The chemical problem at this site on the BrnT family toxin from Anabaena was one of mixed character. Aromatic and aliphatic side chains lay beside an arginine and polar loops, so a nanobody had to cover greasy surface without stranding groups that need water or a partner. The structures and binding effects below were all computed, and none was measured.

Target: MESVNSFDWDEGNSAKCWNRVSQEEIEYLFHQNDILITPDIRHSEDEDRYLAIGVSCKGRHIFVAFTFRNQQEQRLIRPISARYMHEKEVRSYEENFPKSQNG

Starting nanobody: QVQLVESGGGLVQAGDSLTLSCAASGRTYIINTMGWFRQHPGKEREFVASILIADGSTYYADSVKGRFTISRDDVKNMVYLQMNSLKPEDTAVYYCAAGRRLGLFRSVEDVSYWGQGTQVTVSS

Backbone model:
């Protein structure tokens, strides 16, 4: 069974995200069992933001900042920005969330 | 990796209320969704309620909407199901469920970890 979440893409977020990380990689992340989600402590004042962290379908570690939107009784994921992790960030991630913990 | 332990089941009369609890332990930071399923005698497990860990949003099966409430205590890693206005049709084994993927539960295939189940029996 696929995840029940759909994505909220429009002109306001698509170019910003897809210029750095492909739509395919971003959407792949949210369907994985290895996704880690944490509140974005540095979130904007206008809405709650979250960080999704994991490995894309191309094997690269990515950060995706996102928010939730409600539309017609559906909960949507709205990516706000996306990027590949720098090597220092990858090491920090692996030290705090080692793969052996994924079962 | 993750263990779920339910409590609070029992025998009650129609119209009564009951609160189920689920304690999560182990690698709980990998859990993005928690919820409850139930299994009527001779039937498959069916979805009851779920809660997203990230923002606390909730979703309910139509059969329990307005009567049941799911909630979570973030500090204690506890999830609760408050069941009000219970009916004989609510008689079932109730299972705590947890999922690693971000998203609402729709079926048993979405669940990564199950509790042992707790019996709720509602007599007329």
């Amino acid at each position: 069974m696929e995840s029940v979440n759909s994505f909220d893409w429009d002109e306001g977020n698509s170019a910003k995200c897809w210029n750095r990380v492909s739509q395919e990689e971003i959407e792949y992340l949210f369907h994985q069992n290895d996704i880690l989600i944490t509140p974005d402590i540095r979130h904007s004042e206008d809405e709650d933001r979250y960080l999704a962290i994991g490995v894309s379908c191309k094997g690269r570690h990515i950060f995706v900042a996102f928010t939730f939107r409600n539309q017609q009784e559906q909960r949507l994921i709205r990516p706000i920005s996306a990027r590949y992790m720098h090597e220092k960030e990858v090491r920090s991630y692996e030290e705090n969330f080692p793969k052996s913990q994924n079962g | 990796q993750v263990q779920l332990v339910e409590s609070g089941g029992g025998l009650v009369q129609a119209g009564d209320s009951l609160t189920l609890s689920c304690a999560a332990s182990g690698r709980t930071y990998i859990i993005n969704t928690m919820g409850w399923f139930r299994q009527h005698p001779g039937k498959e497990r069916e979805f009851v309620a779920s809660i997203l860990i990230a923002d606390g949003s909730t979703y309910y099966a139509d059969s329990v909407k307005g009567r049941f409430t799911i909630s979570r205590d973030d500090v204690k890693n506890m999830v609760y199901l408050q069941m009000n206005s219970l009916k004989p049709e609510d008689t079932a084994v109730y299972y705590c469920a947890a999922g690693r993927r971000l998203g609402l539960f729709r079926s048993v295939e979405d669940v990564s970890y199950w509790g042992q189940g707790t019996q709720v029996t509602v007599s007329s």

Numbering runs sequentially along each chain. At the start, the binder's L102 in CDR3 sat among the target's F30, I37, F66, F68 and I77, with R100 and R101 near the target's N33 loop. CDR2 met the target's Y50, F68 and R75, and CDR1 reached its C-terminal tail. Each variant was compared with its parent, the best design up to that point.

## Variant 1: V108A/S112D

Within the binder, the V108A/S112D change increased predicted affinity for the target. Neither CDR3 position touched the target consistently before or after, and the binder's L102 actually lost contact with the target's I77. The contacts therefore did not explain the gain. Both mutations were carried forward.

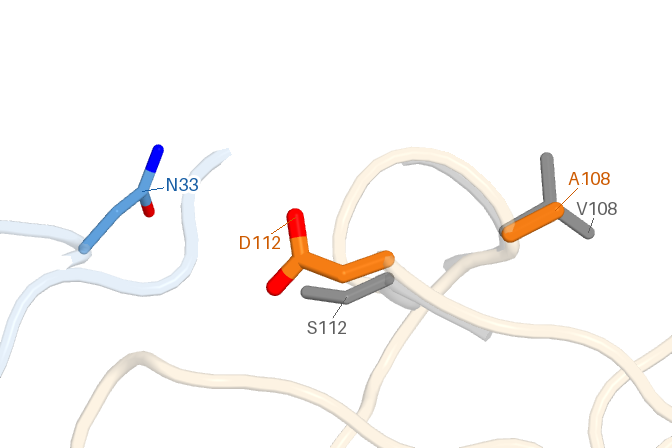
S112D and V108A near the target's N33, with old side chains in gray, new ones in orange and target residues in blue. Here and below, any dashes link polar atoms that lie close in one sampled model; the text counts only contacts that most of the models share.

## Variant 2: R27Q/D55I/S57W

Here R27Q/D55I/S57W was examined, and modelled binding was greatly diminished, with no reliable placement on the target. In CDR1, R27 had hydrogen-bonded to the backbone of the target's P98 and Q101. In CDR2, D55 had formed a salt bridge with the target's R75, and S57 a hydrogen bond to it. Crowding that arginine with hydrophobic groups was a plausible cause, though the mutations could not be separated.

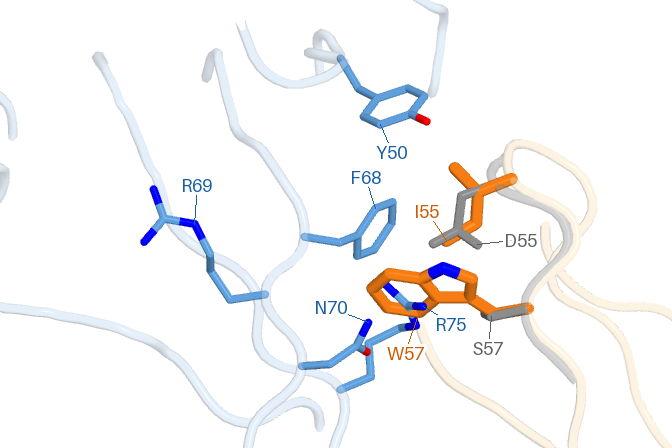
D55I and S57W overlaid on the parent's pose, near the target's Y50, F68 and R75.

## Variant 3: D55Y

Introducing D55Y into the parent sharply decreased its predicted affinity and left the pose uncertain. The aspartate had rested against the target's F68 while pairing with R75. Tyrosine might seem to suit an aromatic neighbour, but it is neutral and much larger, so lost charge pairing or crowding could have been responsible.

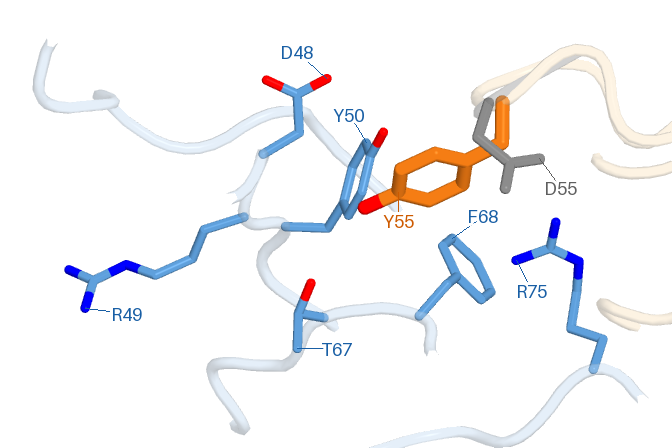
D55Y overlaid on the parent's pose, with the target's Y50, F68 and R75.

## Variant 4: Y29F

The Y29F change in CDR1 left predicted affinity about the same. Tyrosine had lain against the target's F97, and phenylalanine kept that contact while also reaching L36. The hydroxyl thus appeared dispensable, and the extra contact brought no clear benefit. The parent kept Y29.

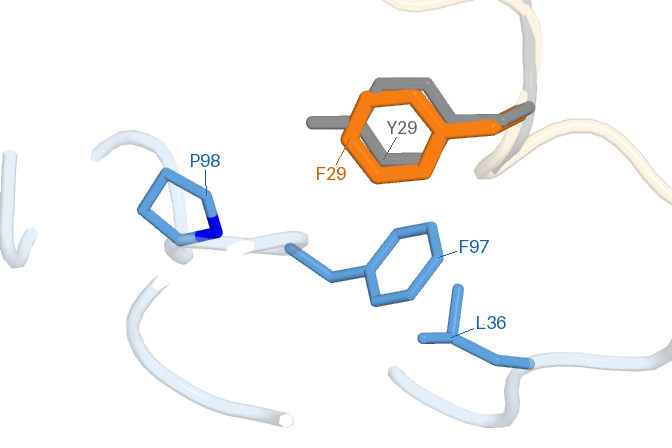
Y29F beside the target's L36, F97 and P98.

## Variant 5: G26D/R101T/R106G

With G26D/R101T/R106G, computed binding was much weaker and the pose was unreliable. The binder's R101 had leaned on the target's N33, R106 had grazed E2, and G26 had made no lasting contact. Removing positive charge while adding an aspartate may have been unfavorable near the acidic E2, but altered loop shapes were also possible.

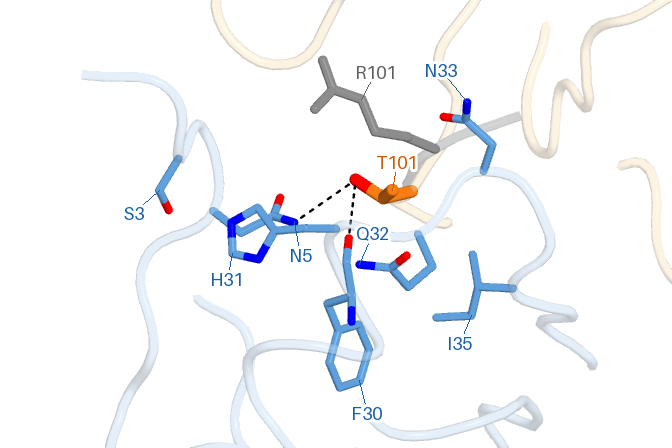
R101T with the target's N5, F30, H31, Q32 and N33.

## Variant 6: D55I

Introducing D55I alone greatly decreased predicted affinity, again without a dependable pose. This mutation was therefore enough to produce a loss like that of variant 2. Isoleucine could in principle cover the target's F68, but it offered R75 no counter-charge. Together with D55Y, this suggested that hydrophobic surface could not replace the small carboxylate.

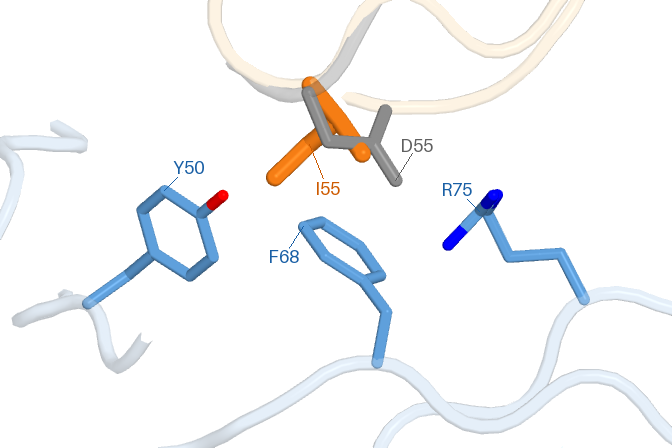
D55I overlaid on the parent's pose, near the target's Y50, F68 and R75.

## Variant 7: S57E/L102S

The S57E/L102S change lowered predicted affinity steeply, and the binder no longer settled convincingly. L102 had nestled among the target's F30, F66 and F68, its backbone hydrogen-bonded to N5. A small, polar serine would leave those rings poorly covered. That seemed the likelier cause, although S57E also replaced a hydrogen-bond partner of the target's R75.

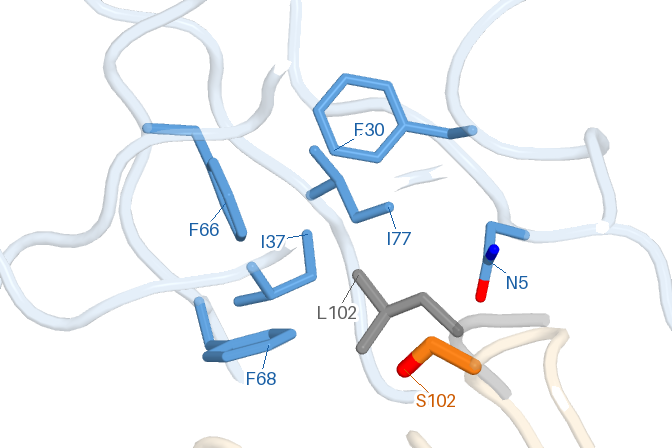
L102S overlaid on the parent's pose, among the target's F30, I37, F66, F68 and I77.

## Variant 8: R100W

Here R100W was examined in CDR3. Modelled binding was greatly diminished, and no trustworthy pose emerged. The arginine had lain along the target's N33, and in the starting design it had also paired with D34. A rigid, uncharged indole probably suited this polar loop less well than a flexible, charged chain.

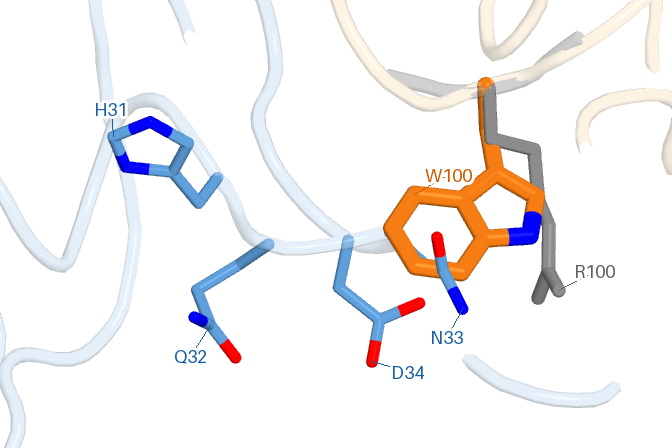
R100W overlaid on the parent's pose, beside the target's H31, Q32, N33 and D34.

## Variant 9: G26E/Y29K/L52S

Introducing G26E/Y29K/L52S caused a large drop in predicted affinity and left the placement unresolved. The binder's Y29 had touched the target's F97, and L52 in CDR2 had touched F68, while G26 had no stable partner. Putting polar side chains against those phenylalanines could explain the loss, but no single mutation could be blamed.

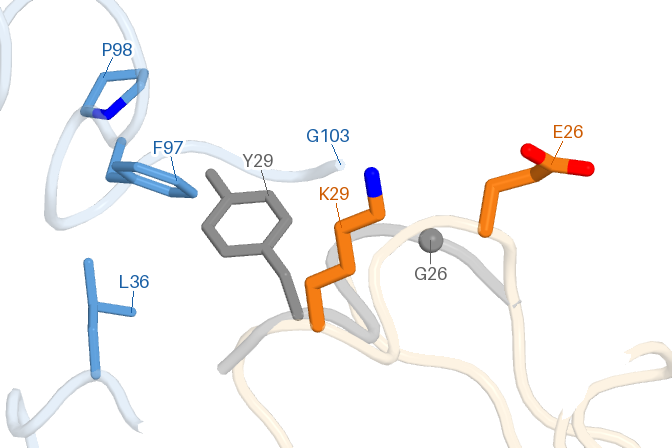
Y29K and G26E overlaid on the parent's pose, near the target's L36, F97 and P98.

## Variant 10: G26A/R100Y

The G26A/R100Y change strongly decreased predicted affinity, with no credible pose. As with R100W, an aromatic ring replaced the arginine that had met the target's N33, so the same mismatch may have applied. G26 had no regular target contact, but an effect of alanine on the CDR1 backbone could not be excluded.

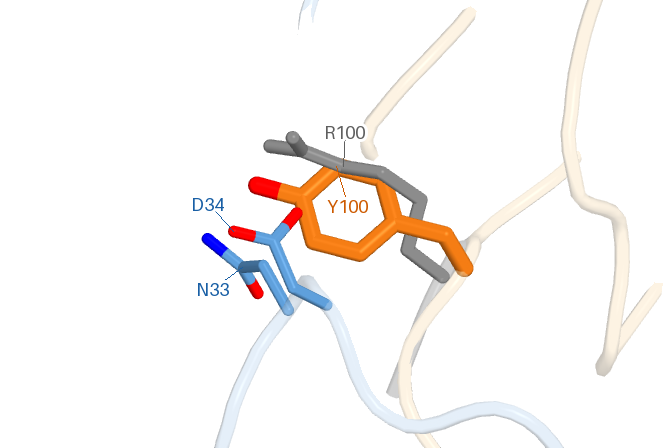
R100Y overlaid on the parent's pose, next to the target's N33 and D34.

## Variant 11: G103I

Here G103I was examined, and computed binding was enhanced by it. The CDR3 glycine had only brushed the target's N5, whereas isoleucine made nonpolar contact with V4. The branched side chain probably extended the hydrophobic surface beside the binder's L102, and may also have stiffened the loop. This variant became the parent.

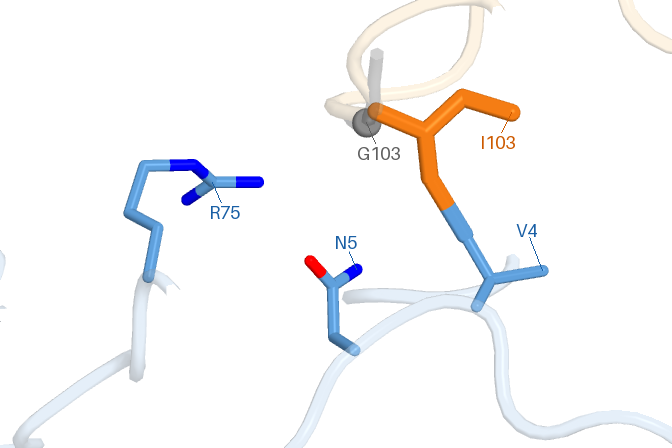
G103I with the target's V4, N5 and R75.

## Variant 12: R27D/N32I/I103H

Introducing R27D/N32I/I103H greatly decreased predicted affinity, and the pose became doubtful. R27 had hydrogen-bonded to the backbone of the target's P98, a role an aspartate could hardly copy. The binder's N32 in CDR1 had lightly touched the target's I35 and I37, and histidine replaced the isoleucine against V4 with a more polar ring. Any of these changes might have contributed.

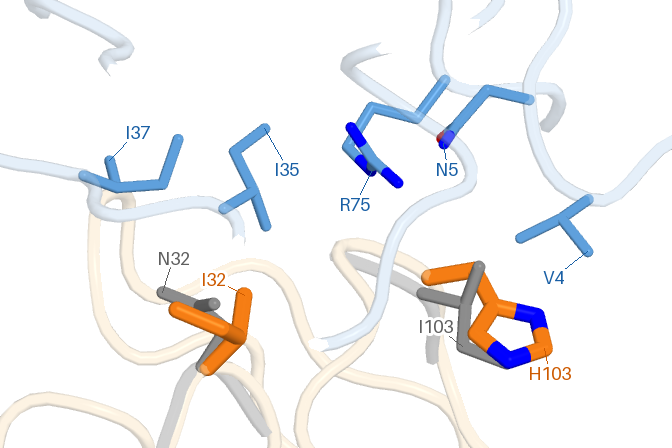
I103H and N32I overlaid on the parent's pose, near the target's V4, N5, I35 and I37.

## Variant 13: L52I/S57G/D110E

The L52I/S57G/D110E change increased predicted affinity. In CDR3, D110 had lacked a consistent partner, but the longer glutamate hydrogen-bonded to the target's S3, including its backbone. In CDR2, L52 had rested on the target's R75, while I52 only skimmed F68 and R75. Position 57 stayed marginal to R75, and the binder's A54 gained a backbone hydrogen bond to the target's Y50.

Either the longer reach of E110 or a reseated CDR2 could have helped. All three mutations were carried forward.

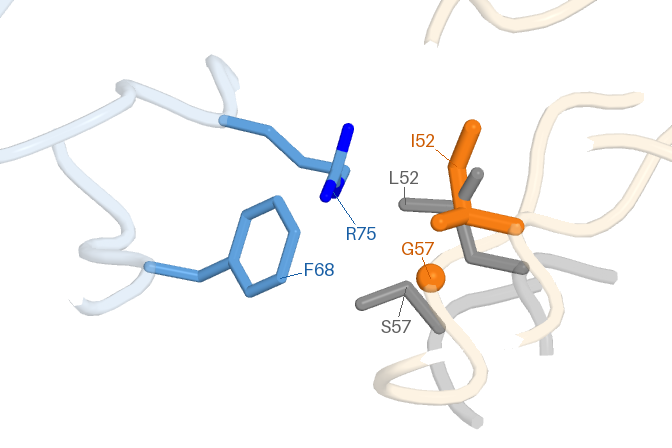
L52I and S57G beside the target's F68 and R75.

## Variant 14: A54S/D55E

With A54S/D55E, modelled binding was greatly diminished and no firm pose remained. A54 had sat against the target's Y50, and D55 had touched Y50 and F68 while pairing with R75. Glutamate kept the charge, so its extra length may have spoiled a close fit. The new hydroxyl at position 54 could equally have been responsible.

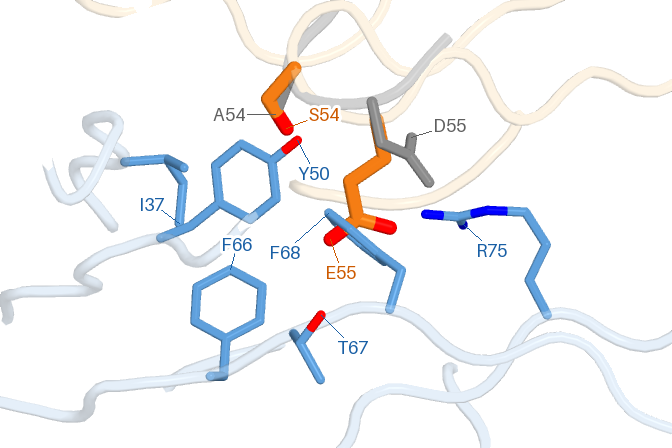
D55E and A54S overlaid on the parent's pose, near the target's Y50, F66, F68 and R75.

## Variant 15: R100I/E110T

Introducing R100I/E110T sharply decreased predicted affinity, leaving no convincing placement. Isoleucine put another uncharged, hydrophobic group where arginine had met the target's N33. Threonine was probably too short to keep the hydrogen bonds from E110 to the target's S3. Their separate effects were unknown.

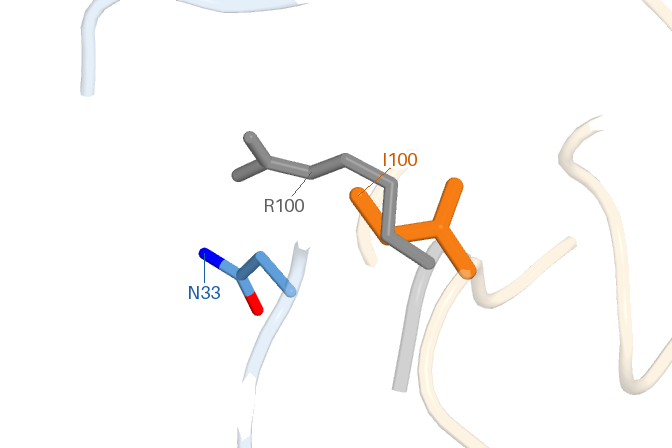
R100I next to the target's N33.

## Variant 16: D55N/R106L

The D55N/R106L change greatly decreased predicted affinity, and the pose was uncertain. Asparagine is close to aspartate in size but cannot form the salt bridge with the target's R75. R106 had made only glancing contact with the target's S3, so the lost charge at position 55 was the likelier cause, though it was not isolated.

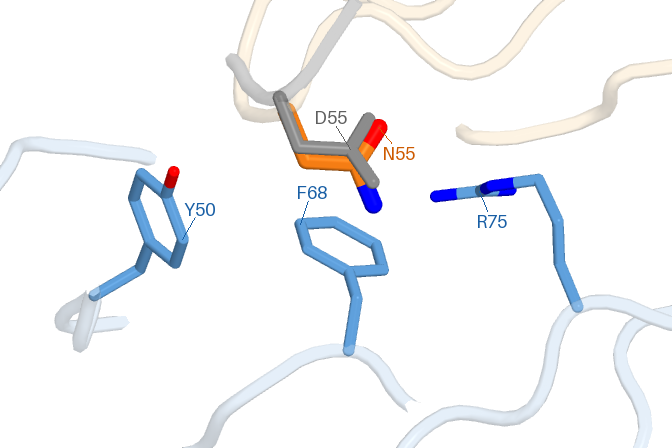
D55N overlaid on the parent's pose, with the target's Y50, F68 and R75.

## The best design and what the target wants

Variant 13 was the best overall, combining L52I/S57G/G103I/V108A/D110E/S112D. Its predicted binding was far better than that of the start, although the modelled interface was only moderately confident.

Final nanobody: QVQLVESGGGLVQAGDSLTLSCAASGRTYIINTMGWFRQHPGKEREFVASIIIADGGTYYADSVKGRFTISRDDVKNMVYLQMNSLKPEDTAVYYCAAGRRLILFRSAEEVDYWGQGTQVTVSS

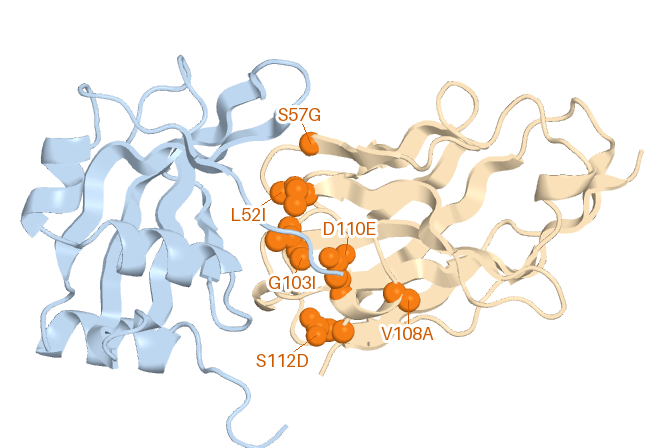
The whole final complex, with the target in pale blue, the binder in pale orange and side chains that differ from the start as orange spheres.

The predictions favored a hydrophobic centre with well-matched polar groups around it. The binder's L102 covered the target's F30, I37, F66 and F68. Next to it, isoleucine was preferred over glycine at 103, and in the final model it lay against the target's S3. That serine also hydrogen-bonded to the binder's E110 and L104 backbone, while the binder's R101 paired with the target's E2.

In CDR2, the predictions favored a short carboxylate at 55 facing the target's R75, with a small A54 against Y50. They also favored keeping arginine at 100 beside the target's N33. In CDR1, either tyrosine or phenylalanine at 29 suited the target's F97, and R27 supplied a hydrogen bond to the P98 backbone.

The clearest things to avoid were hydrophobic or aromatic replacements for the binder's D55, and tryptophan for R100. Other changes at those positions, and polar substitutions at 29, 52, 102 and 103, were also predicted to fare badly, but only in combinations, so those warnings were less certain.